# Side-chain choices in a minibinder for a DUF4873 protein

The target was a DUF4873 domain-containing protein from Nocardiopsaceae.

Target sequence: MSGFDDDEEEYRGEVALTPLGADGEPVAEPVAARCHVAGHFSPLTGDYRWSGRLSASPGVTAAYEDGVRTVLIRTPGGDEGVATLAGPDLWGGHPVSGVGTPPYPVPRIDLGDLLD

Starting binder: SNYDYYGLSLVDQRKVALYMRNIYALVAENSEDALQNIVNYYRYFKKHPKFRLAYEEALDYLLREYQ

Computed backbone of the complex, before any changes:
Amino acid sequence: MSGFDDDEEEYRGEVALTPLGADGEPVAEPVAARCHVAGHFSPLTGDYRWSGRLSASPGVTAAYEDGVRTVLIRTPGGDEGVATLAGPDLWGGHPVSGVGTPPYPVPRIDLGDLLD
Amino acid sequence: SNYDYYGLSLVDQRKVALYMRNIYALVAENSEDALQNIVNYYRYFKKHPKFRLAYEEALDYLLREYQ
């Protein structure tokens, strides 16, 4: 069966995480992690919102313990998103969330399609 | 206005007013990110036809602003 009830915008897989400082500049080398994030357009706020979780990773937890709260998430397709990094949950993973550009492709419609 | 044309609840009428305010603000911002979020509103309205009057008013507004 190949039915699609809803198309969800998401990514599951490997990512490269670049720890960012308070000014948005990189503060350490990228670390590898596994990631599951999903998002949607929020009509109440008028922006795209996305969130998910990084699976347990010693490199990610070490960065969090060093005070990192913002990361750049890059997926293999080259899309990037900036996320807030939360502390570890009971399983050692880290929730992440972002507003705006997600680290995975989302459908785009040019303005010409709207005018016609 | 025509927001209650199709019998929208008071909650949905307030949502339409908010969506239009957000769209007007995005038009005034006039950035690439703002344009994409205006497009995202049109995608949302196509999936939620009870807001069709808001969709039509937003499109008409955009055509006036971009001529």

All structures here were predicted, and the binding outcomes were computed from them rather than measured.

## Around target Phe41 and Gly46

The first design combined N37E and L59I. Binder Asn37, on helix 2, lay against target Phe41 and Gly46 and hydrogen-bonded to the Gly46 backbone, while binder Leu59 grazed target Leu114. In the model, the pair rendered the binder far less sticky. No reliable pose emerged, so neither replacement could be singled out.

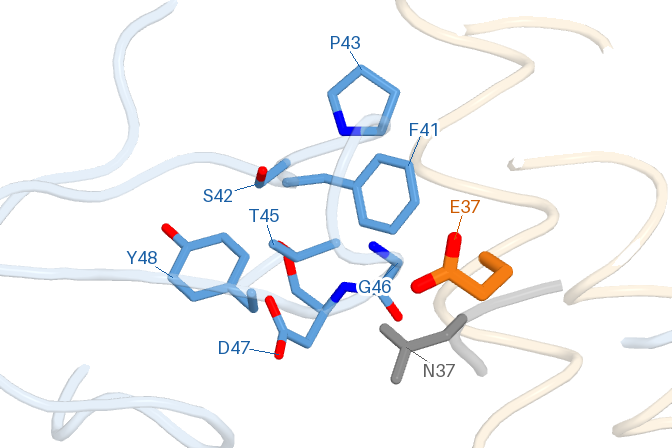
N37E laid onto the earlier pose near target Phe41, Gly46 and Asp47, with the old side chain gray, the new one orange and target residues blue. These views use one predicted model apiece and draw its polar contacts as dashes; a bond that most other predictions lack is treated as absent in the text.

N37V changed the same asparagine alone. According to the structural model, it sharply decreased binding relative to the start, leaving no trustworthy pose. Valine's side chain cannot hydrogen-bond to target Gly46 and is a mediocre helix former, and either could have mattered.

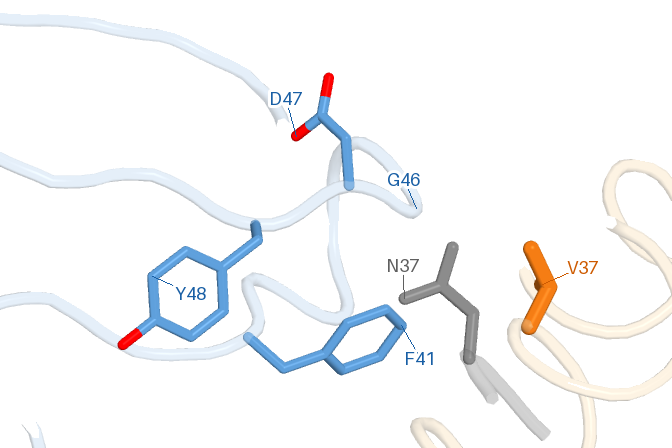
N37V beside target Phe41, Gly46, Asp47 and Tyr48.

N40Y replaced binder Asn40, which rested on target Phe41. There was reason to expect much weaker binding than at the start. The binder could not be placed with confidence, perhaps because a rigid ring was too bulky here.

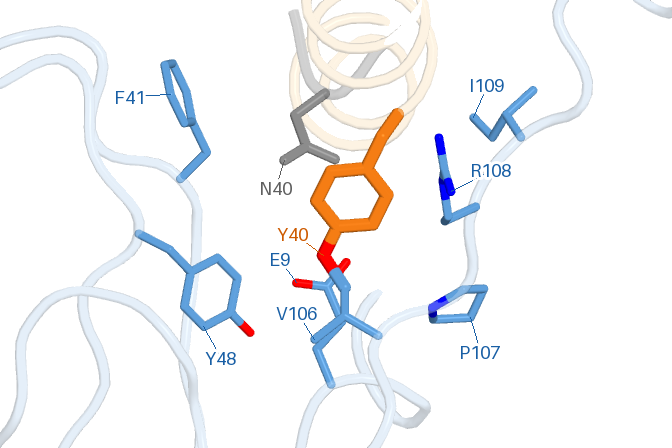
N40Y among target Phe41, Tyr48 and Ile109.

N22W and N40I came together, altering that same contact and binder Asn22, which hydrogen-bonded from helix 1 to the backbone of target Leu44. With both in place, the binder was predicted to underperform the start badly. Its pose was uncertain, and a lost hydrogen bond or crowding at either site was plausible.

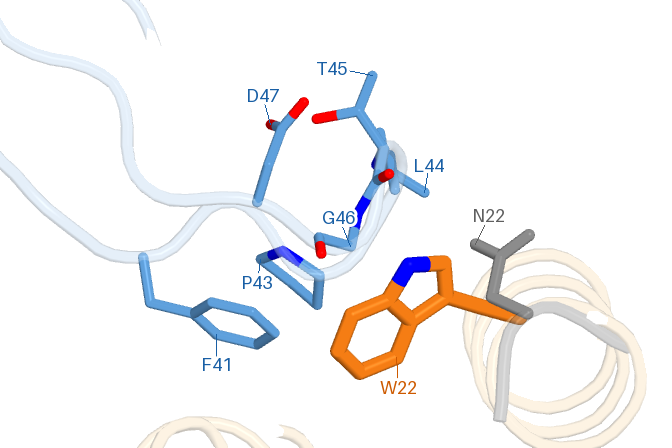
N22W overlaid on the earlier pose, near target Pro43, Leu44 and Thr45.

Y41F and Y44Q changed two binder tyrosines that covered target Phe41 and Pro43, with binder Tyr41 also hydrogen-bonding to the Pro43 backbone. Once both were made, the modelled interaction was severely undermined, with no dependable pose. Losing the first tyrosine's hydroxyl, the second's ring or both may have been responsible. The start remained the current lead.

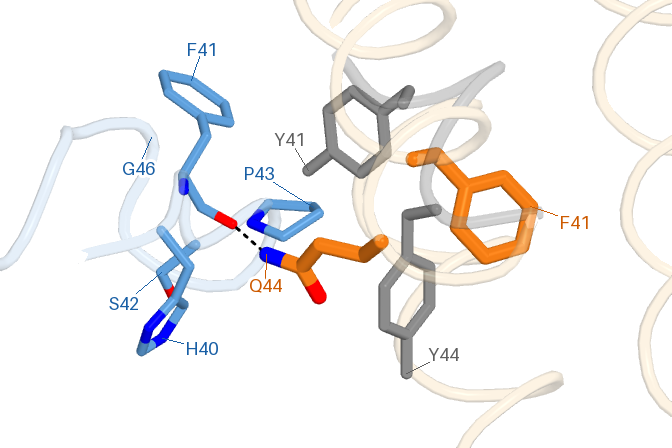
Y41F and Y44Q around target Phe41, Ser42 and Pro43.

## Along the binder's helices

The next design paired Y6S with Y42L. Binder Tyr6 sat in a loop without steady target contact, whereas binder Tyr42 leaned on target Leu114. In silico, the pair raised affinity, and this design became the current lead. Binder Ser6 still had no steady partner, Leu42 kept the contact with target Leu114, and binder Tyr66 now met target Leu115. Leucine may have fitted this aliphatic patch better, though neither replacement was tested alone.

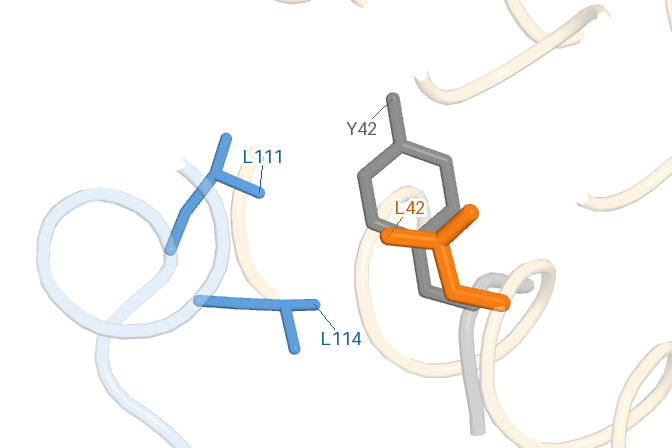
Y42L facing target Leu111 and Leu114.

Y19D and Y55D replaced binder Tyr19, which lay over target Pro43 and Leu44, and binder Tyr55, which had no consistent target contact. The prediction made this binder far less sticky than the current lead and gave no reliable pose. Aspartate would cover a nonpolar patch poorly, and either replacement might have destabilized its helix.

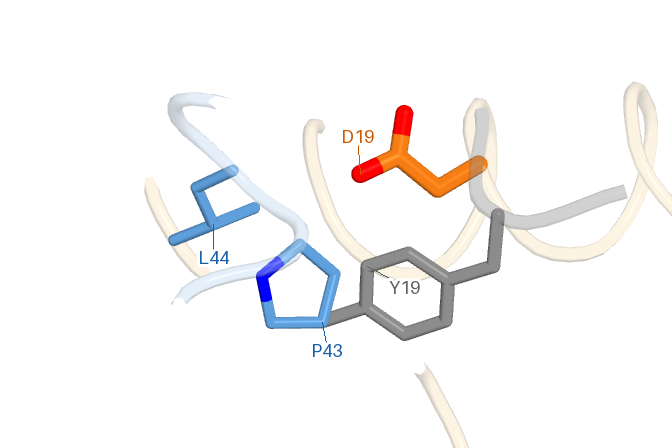
Y19D next to target Pro43 and Leu44.

K47T replaced a helix 2 lysine that only brushed target Asp5. According to the structural model, binding was essentially unaffected. Threonine found no steady partner, suggesting that the lysine's contact had been worth little. The replacement was not kept.

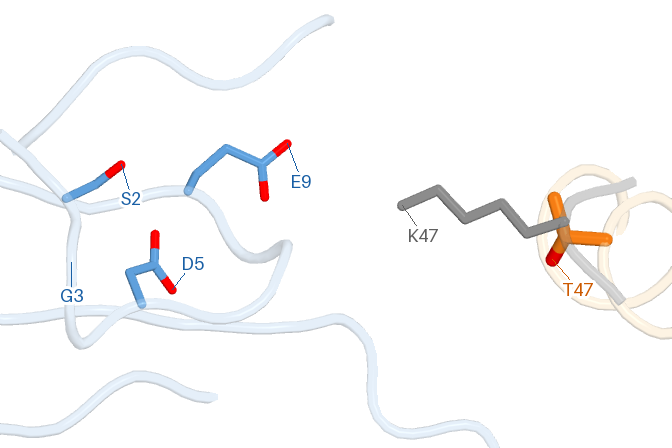
K47T near target Ser2, Gly3, Asp5 and Glu9.

N40M returned to the binder asparagine resting on target Phe41. Binding was expected to be neither stronger nor weaker, and the current lead stayed. Methionine reached target Phe41 and Tyr48, and binder Leu35 met target Leu111, but binder Asn37 lost its contact with target Phe41. A flexible chain perhaps fitted where tyrosine had not, although the two were tested on different parent designs.

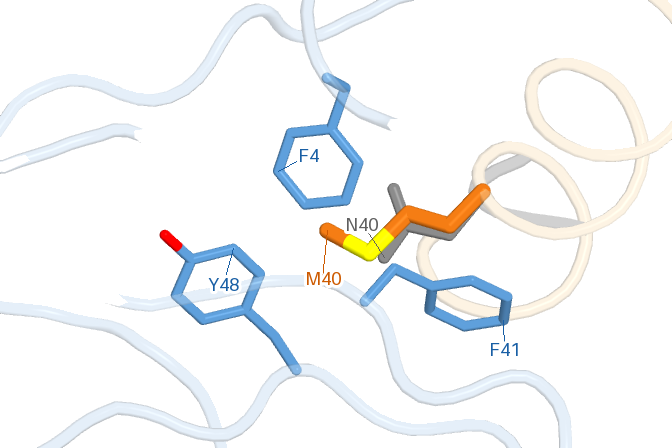
N40M with target Phe4, Phe41 and Tyr48.

V39M lengthened binder Val39, which in the current lead touched target Ile109 and Leu111. With it in place, the modelled binder appeared to match the current lead, so valine was retained. Methionine touched target Ile109 and Leu114, binder Tyr55 gained a hydrogen bond to the target Leu114 backbone, and binder Tyr66 left target Leu115. Gains and losses may have cancelled.

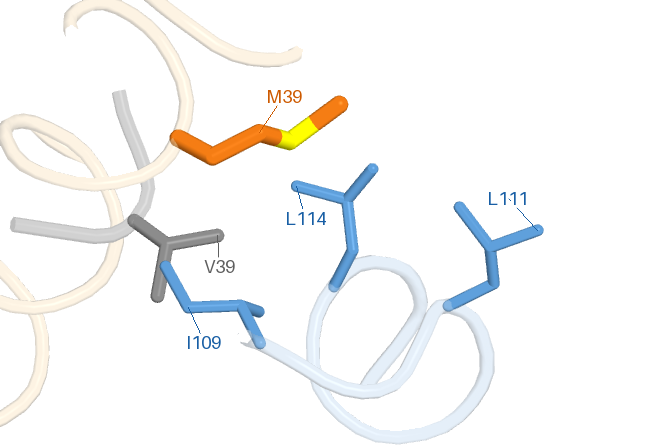
V39M among target Ile109, Leu111 and Leu114.

## The outer edges of the interface

L18Y and L63I changed two binder leucines, Leu18 against target Leu44 and Leu63 against target Leu115. Once they were made, the predicted interaction was undermined. Both new residues kept those partners, and binder Tyr18 hydrogen-bonded to the target Leu44 backbone while binder Asn22 lost its bond there. Binder Arg43 also gained one to the target Pro107 backbone. Tyrosine may have displaced a better-placed donor, but isoleucine's share was unresolved.

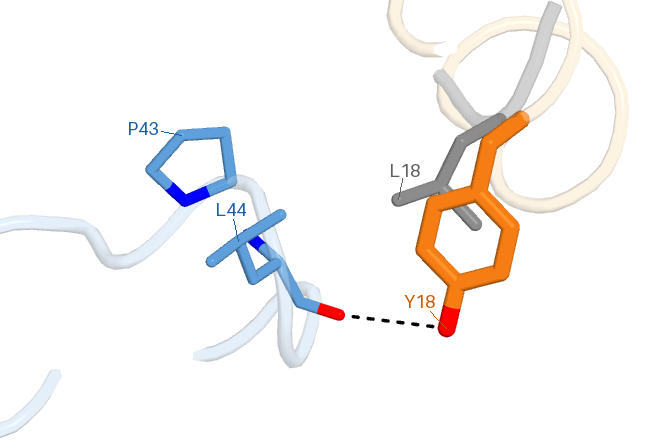
L18Y beside target Pro43 and Leu44.

K47E reversed the charge of binder Lys47, with its glancing contact to target Asp5. The calculation indicated that it should raise affinity, and it joined the current lead. Glutamate settled against target Phe4. Since threonine had changed little, the gain probably came from something glutamate added, such as this contact. Simple charge attraction did not explain it, as the nearby target Asp5 and Glu9 were also acidic.

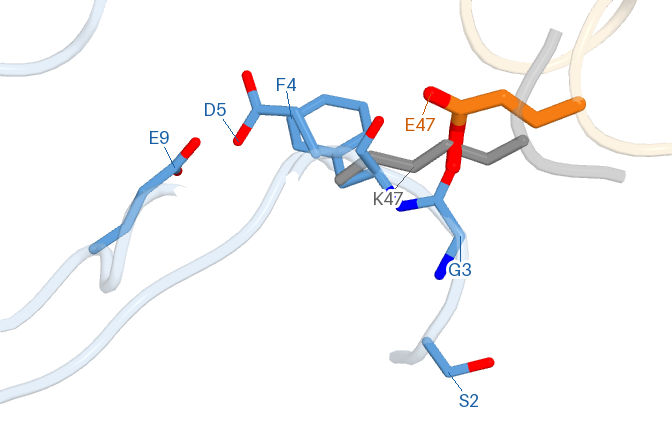
K47E near target Phe4, Asp5 and Glu9.

L62E replaced binder Leu62 on helix 3, which lay against target Leu115. In the model, it rendered the binder much less sticky, and no convincing pose remained. The likely cost was putting a carboxylate, which is hard to strip of water, into a leucine-to-leucine contact.

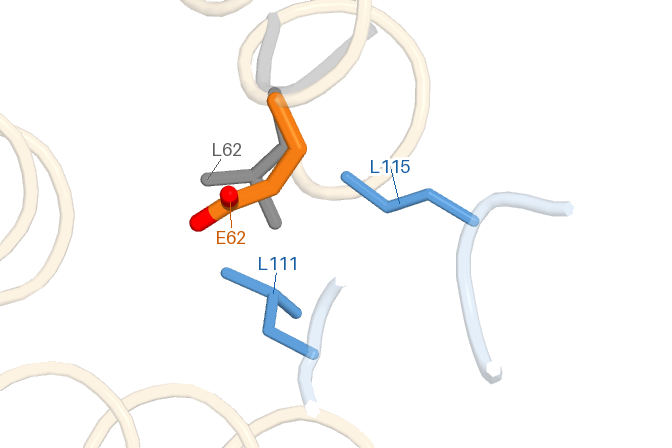
L62E superimposed on the earlier pose, by target Leu111 and Leu115.

## Beside target Gly46 and Asp47

N37R revisited binder Asn37, still touching target Phe41 and bonded to the target Gly46 backbone. According to the structural model, it decreased binding. Arginine kept the hydrogen bond and formed a salt bridge with target Asp47, but gave up the close packing on target Phe41 and Gly46. Elsewhere, binder Glu47 approached the like-charged target Glu9, binder Leu59 met target Leu114, and binder Tyr66 left target Leu111. The salt bridge apparently could not repay the loss of asparagine's compact fit.

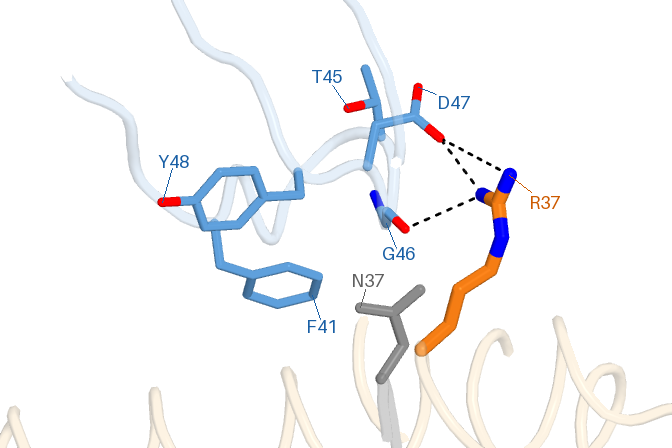
N37R with target Phe41, Gly46 and Asp47.

N37R was then combined with E47K, which swapped the binder glutamate on target Phe4 back to lysine. There was again reason to expect weaker binding than the current lead's. Binder Arg37 made the same bonds, and binder Lys47 only skimmed target Asp5 and Glu9. Binder Val39 and Leu59 gained contacts with target Arg108 and Leu114, while binder Leu42, Leu62 and Tyr66 lost contacts with the target's leucines. Removing the like-charge pairing brought no rescue, which suggested that repulsion was not the whole problem.

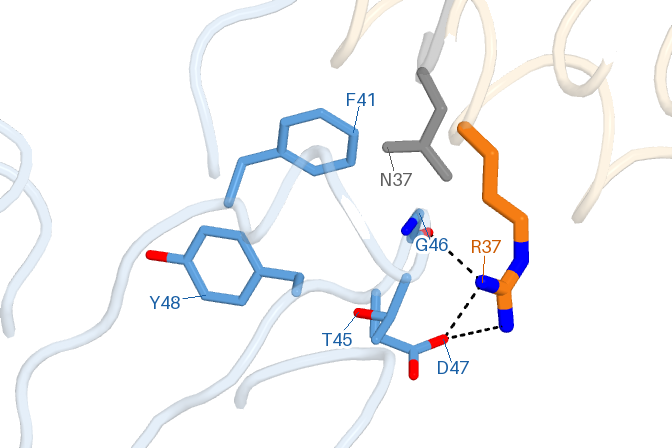
N37R from the paired design, near target Phe41, Gly46 and Asp47.

## The target's leucine-rich helix

L63R replaced the helix 3 residue Leu63, which touched target Leu115. With it in place, the binder was predicted to outbind the current lead, and the replacement was kept. Arginine still lay against target Leu115 and added a hydrogen bond to its backbone. Its hydrocarbon stem probably stood in for leucine, while its tip supplied a donor that leucine and isoleucine lacked.

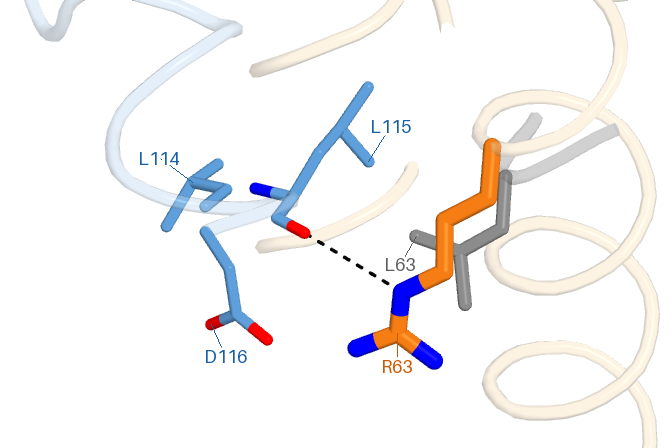
L63R alongside target Leu114, Leu115 and Asp116.

L35K changed binder Leu35, which scarcely reached target Leu111. Once it was made, the computed interaction was about as strong as before, and the current lead stood. Lysine made fuller contact with target Leu111, and binder Gln36 hydrogen-bonded to the target Ile109 backbone. The contacts did not explain why no gain followed.

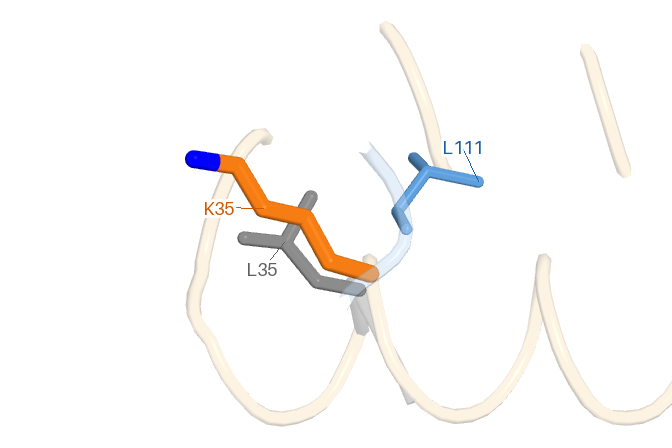
L35K next to target Leu111.

## What this target wants from a binder

The best design carried Y6S, Y42L, K47E and L63R, and was predicted to bind far better than the start, with a confidently modelled interface.

Final binder: SNYDYSGLSLVDQRKVALYMRNIYALVAENSEDALQNIVNYLRYFKEHPKFRLAYEEALDYLRREYQ

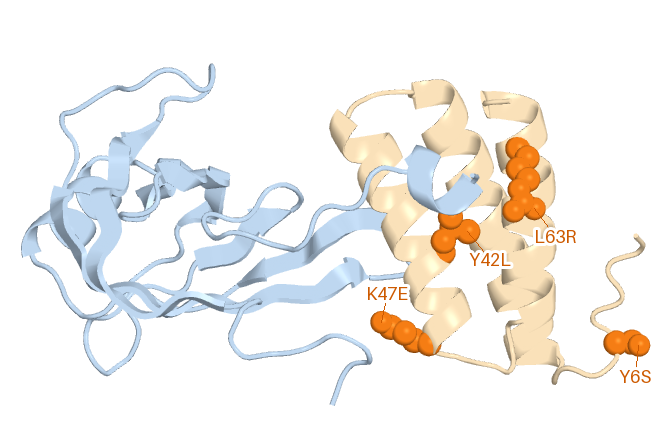
The final complex, with the target pale blue, the binder pale orange and side chains that differ from the start as orange spheres.

Around target Phe41 to Gly46, the predictions favored snug packing combined with hydrogen bonds to the target backbone. The compact amide of binder Asn37 had the clearest support. Binder Leu18, Tyr19, Asn22, Tyr41 and Tyr44 also carried this patch, though they were changed only in paired replacements. Binder position 40 accepted asparagine or flexible methionine.

Along target Ile109 to Leu115, the predictions favored largely nonpolar binder residues: valine or methionine at 39, leucine at 42 and 62, and the ring of Tyr66. Charged residues helped at the edges, with binder Glu47 on target Phe4 and binder Arg63 on target Leu115.

They argued against valine or arginine at binder position 37, tyrosine at 40, glutamate at 62, and the aspartate pair at 19 and 55. A new salt bridge or hydrogen bond did not by itself mean better predicted binding, particularly when existing contacts were lost in exchange.